The starting design was a 71-residue minibinder that lay with its first helix along a helical, largely acidic face of the target, a STAS/SEC14 domain-containing protein from Halobacteria. All structures and binding outcomes here were computed, and none was measured.

Target, possibly one domain of the full protein: MSTRTTQTESVDGVPVECTAHDAFRVWDLRAWGGDVETLTAINEAWLDHHDEPGVVGTISVFPTDVIVDGELQSFISEGWNEAGEAAGLQYLAIVGSGLASRAVKQQMTVPDLTVEVFREVEPAVEWLDEQTA

Starting design: SDEEEDEALAAKYARRFRVHLHMLLILARIRGDDLSPEAVAALRAEQARRFRRKYERDRRELRRRQRRRRQ

Predicted starting complex, target first:
């Protein structure tokens, strides 16, 4: 019998859900409005969760209307790359249908990280289940 | 070994502090906040105290686990 736990964490008044799987975490960012201040707090919470042995993957579910401008792009590429490298992240699934998802994929430079873009959460979970089995 | 675990925990929190401070400085730049040397030093000191407290909390737990292994 497999059990998953969803834990809601408040980040500057924005609900962020983290669903734990054995080897990865699902981060639902759909309530995030695209501001970098909130993303900084989310990243700190992310690091707290991803330092656990055996946690090697993350799924980031993007809101559909986030625009990645130059400032947000710089923040993502500098911050997410530093955090992913610090945690030894091996798999990143970005869930979203807009150009932002593809732009984020192109900015990831963590050594040995595999990054994939998905339109829906369920295929991303299936992918990570396969990679981490 | 206990020594390797202690060093790993310290290194982990040093990296977390560095990453988080960098993100806060990027945010300050984007928002147009004061980035004088004095303001940056104050922010760094505030975050250093915050991360030291997190580290000390986890270090106490690590020490407790190490003691349990020896019993």
């Amino acid at each position: 019998m497999s059990t998953r736990t969803t834990q809601t964490e408040s980040v500057d008044g924005v609900p962020v859900e983290c669903t734990a799987h054995d080897a990865f975490r699902v981060w639902d960012l759909r309530a995030w409005g695209g501001d970098v201040e909130t993303l900084t707090a989310i990243n700190e919470a992310w690091l707290d969760h991803h330092d656990e042995p055996g946690v090697v993957g993350t799924i980031s579910v993007f809101p559909t209307d986030v625009i990645v401008d130059g400032e947000l792009q710089s923040f993502i590429s500098e911050g997410w790359n530093e955090a992913g490298e610090a945690a030894g992240l091996q798999y990143l699934a970005i869930v979203g249908s807009g150009l932002a998802s593809r732009a984020v994929k192109q900015q990831m430079t963590v050594p040995d990280l595999t990054v994939e873009v998905f339109r829906e959460v369920e295929p991303a979970v299936e992918w990570l289940d396969e990679q981490t089995a | 070994s206990d020594e390797e675990e202690d060093e790993a925990l310290a290194a982990k929190y040093a990296r977390r502090f560095r990453v988080h401070l960098h993100m806060l400085l990027i945010l300050a730049r984007i928002r147009g906040d004061d980035l004088s040397p004095e303001a940056v030093a104050a922010l760094r000191a505030e975050q250093a105290r915050r991360f030291r407290r997190k580290y000390e909390r986890d270090r106490r737990e690590l020490r407790r686990r190490q003691r349990r292994r020896r019993q």

Binder V19, M23, L24, I26, L27 and I30 formed a nonpolar strip facing target residues that included V36, T40, F75, G79 and A83. Around it, binder R16, R18 and R31, with R50 and K54 from the second helix, made salt bridges to the target's acidic side chains. Each replacement was made in the baseline, the best binder so far, which was initially the starting design.

The first design carried F51R, in the binder's second helix, where the phenylalanine had only grazed target E44. Its affinity was estimated to be lower than the baseline's. The variant could not be placed reliably on the target, so its contacts were unknown. Since F51 contributed so little directly, its ring may have served to support the binder's own helices.

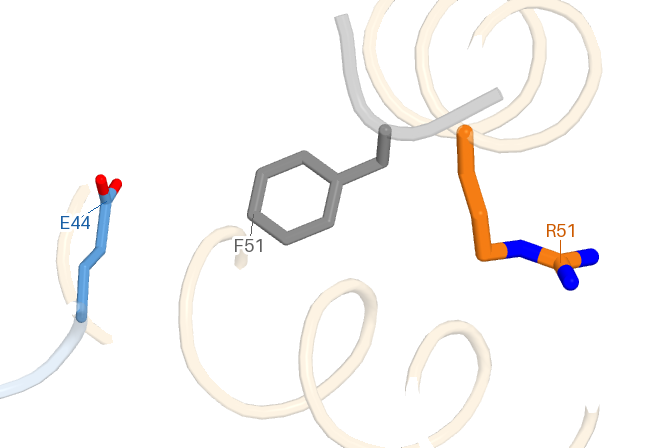
F51R is shown beside target E44, with the old side chain gray, the new one orange and the target's residues blue. In every panel, a dashed line is a polar contact in that particular model; only those that persist from model to model count as bonds in the text.

I30V shortened a first-helix side chain that had rested against target E71. The variant was predicted to be about as good a binder as the baseline, and I30 stayed. Its placement was uncertain, but the tie suggested that isoleucine's extra carbon added little.

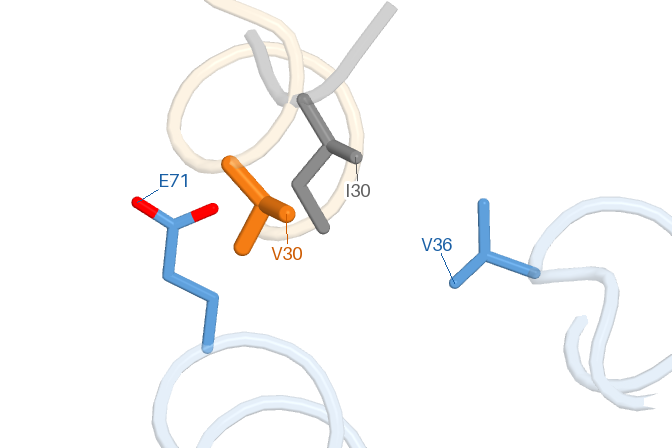
I30V is shown with target V36 and E71.

The next design combined R15Y and R31E. Binder R15 had touched target A86, and R31 had lain against target E37 and formed a salt bridge with it. The model suggested that the pair may render the binder less potent than the baseline. No dependable pose emerged. A glutamate facing E37 could turn attraction into repulsion, though the two replacements could not be judged separately.

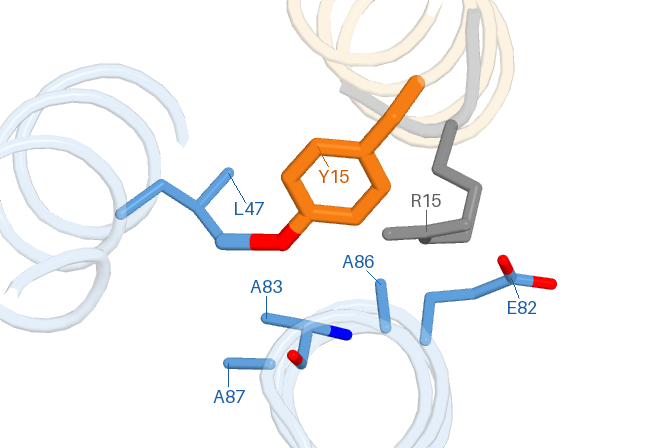
R15Y is shown with target L47, E82, A83, A86 and A87.

The binder was next altered by I26R, where the isoleucine had sat against target F75 and E78. Its predicted grip loosened. The new contacts could not be established. Although arginine might have paired with E78, its charged end was probably a poor substitute for a nonpolar surface beside the ring of F75.

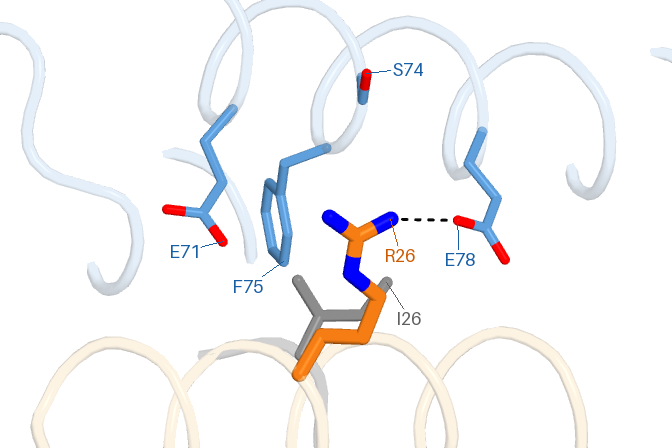
I26R is shown with target E71, S74, F75 and E78.

I26S and L27I came together, changing the binder residue over target F75 and E78 and its neighbor over target V36 and E37. Compared with the baseline, computed binding was judged worse, and the pose was unresolved. The small, polar serine may have left F75 uncovered, or isoleucine's branching near the backbone may have fitted less well than leucine.

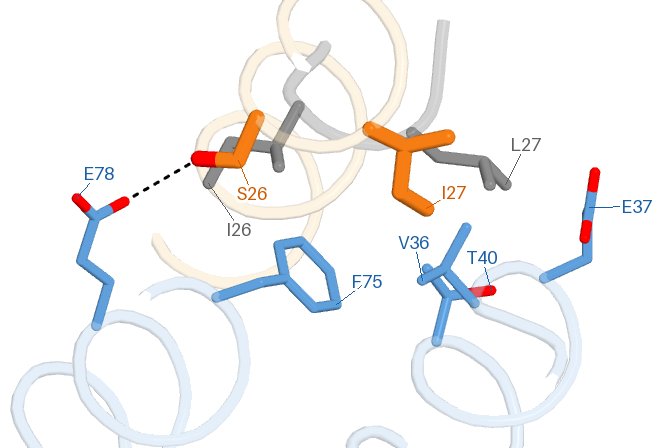
L27I and I26S are shown with target V36, E37, T40, F75 and E78.

H22K replaced a first-helix histidine that had hydrogen-bonded to target E78 and E82 and leaned on E78. Affinity was estimated to be close to the baseline's. K22 lay against E82 and formed a salt bridge with it, while binder R31 gained one to target E71. These exposed charge pairs, which compete with water, perhaps only made up for the histidine's lost contacts. H22K was not kept.

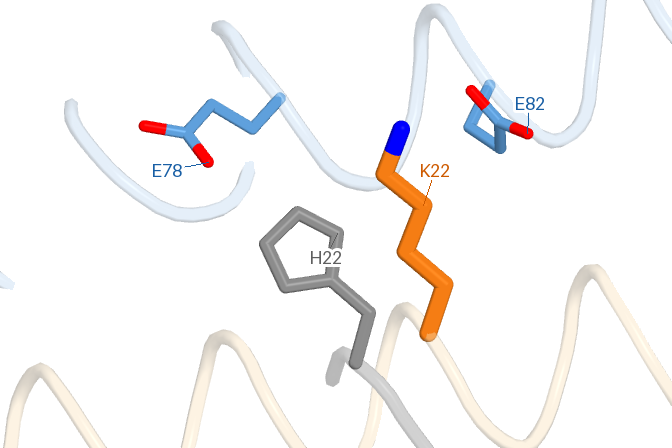
H22K is shown with target E78 and E82.

I26F put an aromatic ring in place of the isoleucine touching target F75 and E78. The variant was predicted to bind about as well as the baseline. F26 kept both partners, and binder M23 and L27 gained contacts with target E78 and F75, respectively. However, binder H20, M23 and L24 lost theirs with target E44, N43 and T40. The ring seemed to shift contact from one side of the site to the other without net benefit, and I26 stayed.

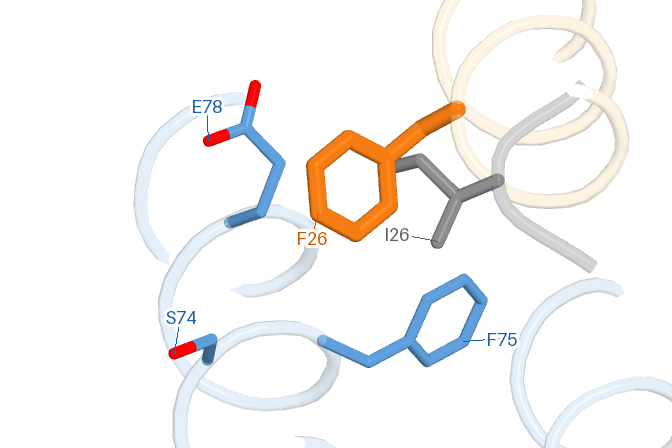
I26F is shown with target S74, F75 and E78.

Another design paired L27A with R50K. Binder L27 had covered target V36 and E37, and R50 had formed a salt bridge with target E44. By prediction, the pair may leave the binder about as potent as the baseline. Lysine preserved the charge, but with no trustworthy pose, the tolerance of so small a residue at 27 went unexplained. Neither replacement was kept.

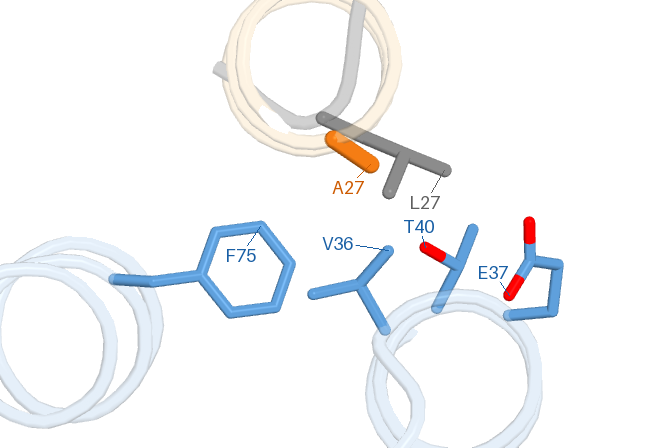
L27A is shown with target V36, E37, T40 and F75.

The binder was then altered by R15Y and K54G, at the arginine beside target A86 and the second-helix lysine bridging to target E44 and D48. Its modelled grip weakened, and its position on the target was uncertain. Two positive charges had been removed opposite an acidic surface, and glycine may also have destabilized the helix. Both designs containing R15Y had now fallen short, but neither tested it alone.

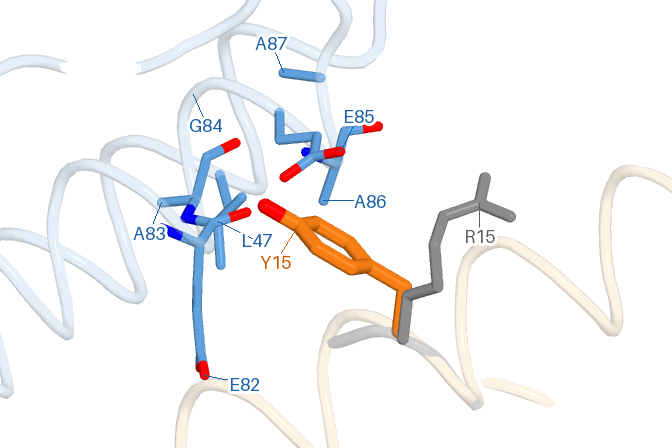
R15Y is shown in the variant laid onto the earlier design's pose, near target L47, E82, A83 and A86.

R16K changed a well-connected first-helix residue. The arginine had lain against target L47 and D51, hydrogen-bonded to the backbone of L47, and formed salt bridges with target D48 and D51. Computed binding was judged equivalent to the baseline's, and R16 stayed. Positive charge may have mattered more than arginine's particular geometry, although no reliable pose was available to check this.

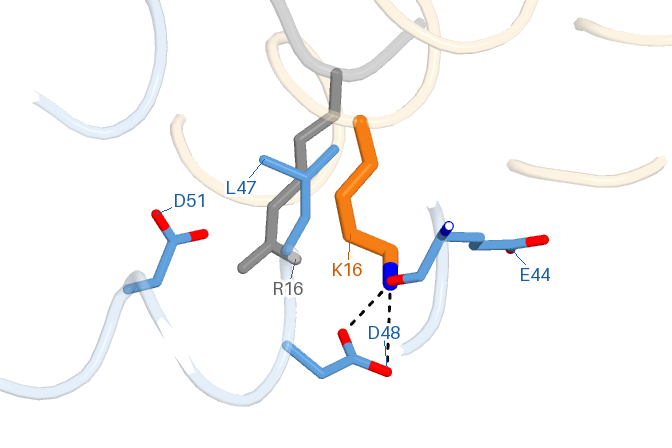
R16K is shown with target E44, L47, D48 and D51.

H20M and M23L were made together in the middle of the first helix. Binder H20 had touched target E44, and M23 had met target N43, F75 and G79. Affinity was estimated to be far higher than the baseline's. M20 kept E44 and also reached target L47, while L23 kept all of the methionine's partners. Binder L24 lost contact with target T40, and K54 lost its salt bridge to target D48. The flexible, nonpolar methionine may have buried more surface than histidine, and leucine may have filled the space over G79 with less freedom to lose. The credit could not be divided, and both replacements entered the baseline.

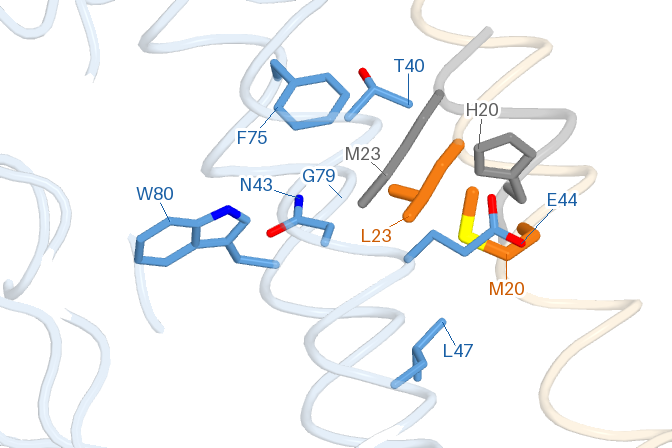
M23L and H20M are shown with target N43, E44, L47, F75 and G79.

I26L swapped the isoleucine over target F75 and E78 for its isomer. The variant was predicted to be as good a binder as the new baseline, and L26 touched the same residues. With isoleucine, leucine and phenylalanine all tolerated, this position appeared to need nonpolar bulk more than a precise shape. I26 was retained.

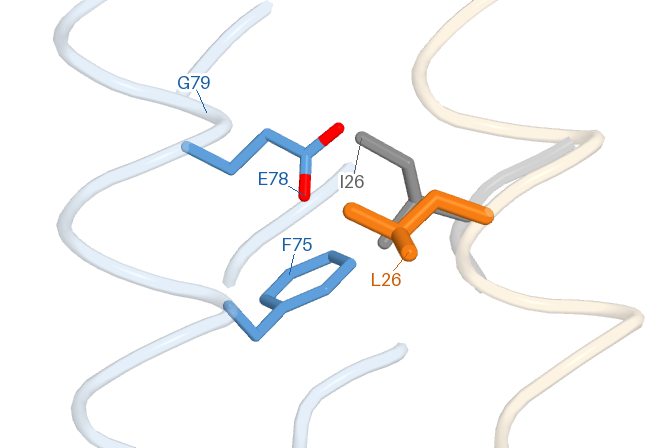
I26L is shown with target F75, E78 and G79.

F51R was tried on this baseline too, where the phenylalanine again made only marginal contact with target E44. The model suggested that it may render the binder far less potent. R51 did form a salt bridge with E44, but binder L23 lost contact with target F75. As before, the ring may have been needed to brace the binder's helices, a role that an extra charge pair would not replace.

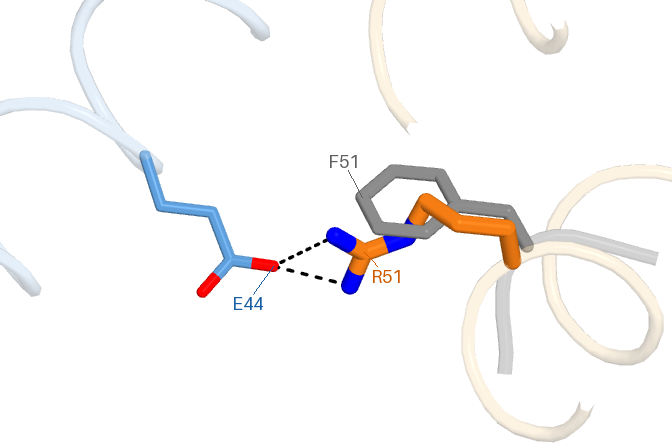
F51R is shown with target E44.

The binder was next altered by H22Y. In this baseline, the histidine had rested on target E82 and hydrogen-bonded to it. The predicted grip tightened greatly. Y22 showed no such hydrogen bond, but lay against both target E78 and E82. Its broad ring may have covered the carbon portions of these glutamates, something the slender lysine tried earlier could do less well. H22Y was carried forward.

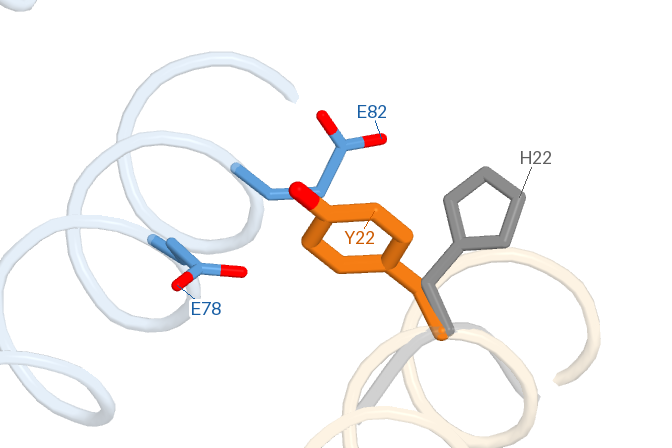
H22Y is shown with target E78 and E82.

I30Y enlarged the side chain near the end of the binder's nonpolar strip, where isoleucine had touched only target E71. Computed binding was judged better than the baseline's. Y30 kept E71 and reached target V36 and F75, apparently spanning a patch too wide for isoleucine or valine. Binder R16, V19 and L27 gained contacts with target L47, E82 and F75, respectively, while binder M20, Y22 and L23 lost theirs with target L47, E78 and F75. I30Y joined the baseline.

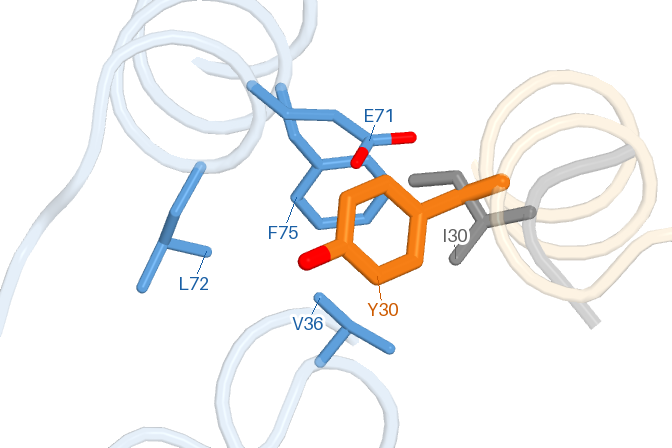
I30Y is shown with target V36, E71, L72 and F75.

Y30L exchanged that tyrosine, in contact with target V36, E71 and F75, for an aliphatic side chain. Affinity was estimated to be lower than the baseline's. L30 still met E71 and F75 but fell short of V36. Binder M20 and L23 regained target L47 and F75, while binder V19 and L27 lost target E82 and F75. The result supported the inference that reach across the whole patch mattered, and Y30 stayed.

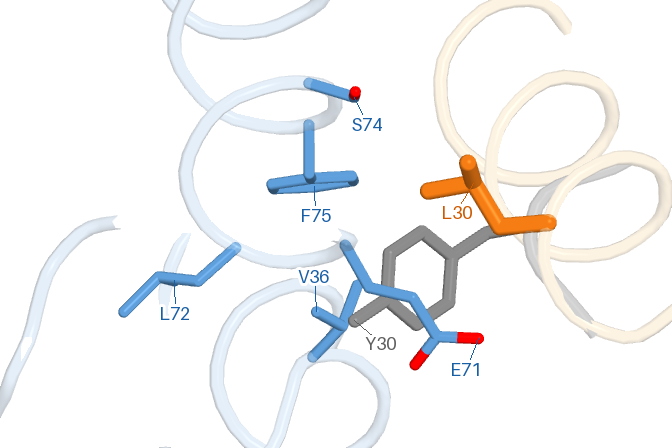
Y30L is shown with target V36, E71, L72, S74 and F75.

V19M lengthened a first-helix residue nestled among target L47, E82 and A83. The variant was predicted to be a far worse binder than the baseline. M19 kept L47 but lost E82 and A83, touching target A86 instead. The longer chain probably could not fit the shallow space that valine filled, and the replacement was dropped.

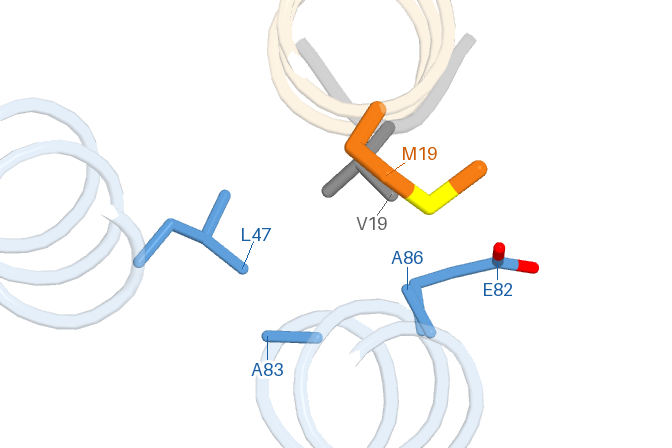
V19M is shown with target L47, E82, A83 and A86.

The best design overall carried H20M, H22Y, M23L and I30Y. It was predicted to bind far better than the starting design, with a confidently modelled interface.

Final design: SDEEEDEALAAKYARRFRVMLYLLLILARYRGDDLSPEAVAALRAEQARRFRRKYERDRRELRRRQRRRRQ

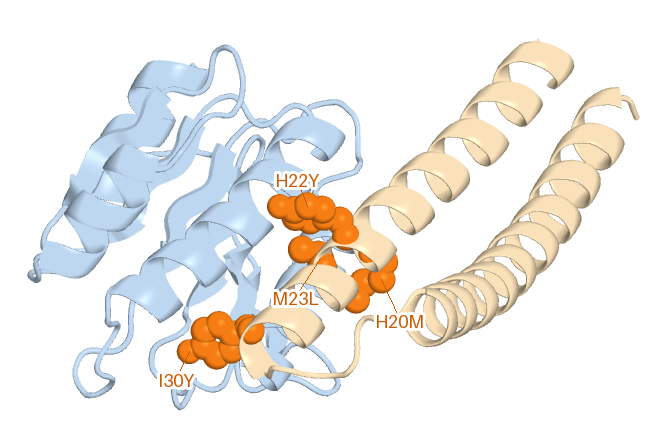
The final complex is shown with the target pale blue, the binder pale orange and the side chains that differ from the start as orange spheres.

For this target, the predictions favored a helix with a well-fitted nonpolar strip. That meant compact valine at binder position 19 against target L47, E82 and A83, and methionine at 20 with leucine at 23, tested only as a pair, over target E44 and G79. Position 26 suited a sizeable hydrophobic residue beside target F75. Binder L27 met target V36, E37, T40 and F75, though the need for leucine there remained unsettled. Tyrosine was favored at 22, against target E82, and at 30, across target V36, E71 and F75.

Positive charges lined the rim of the final model: binder R15 paired with target D51, R16 with target D48 and D51, R29 with target E78, R31 with target E37, and R50 with target E44. Yet no replacement that added a positive charge improved predicted binding. The predictions argued against methionine at 19, arginine at 26, shrinking the tyrosine at 30 and trading F51 for arginine. Less certainly, since these came only in combinations, they also disfavored serine at 26 and removing or reversing the rim's positive charges.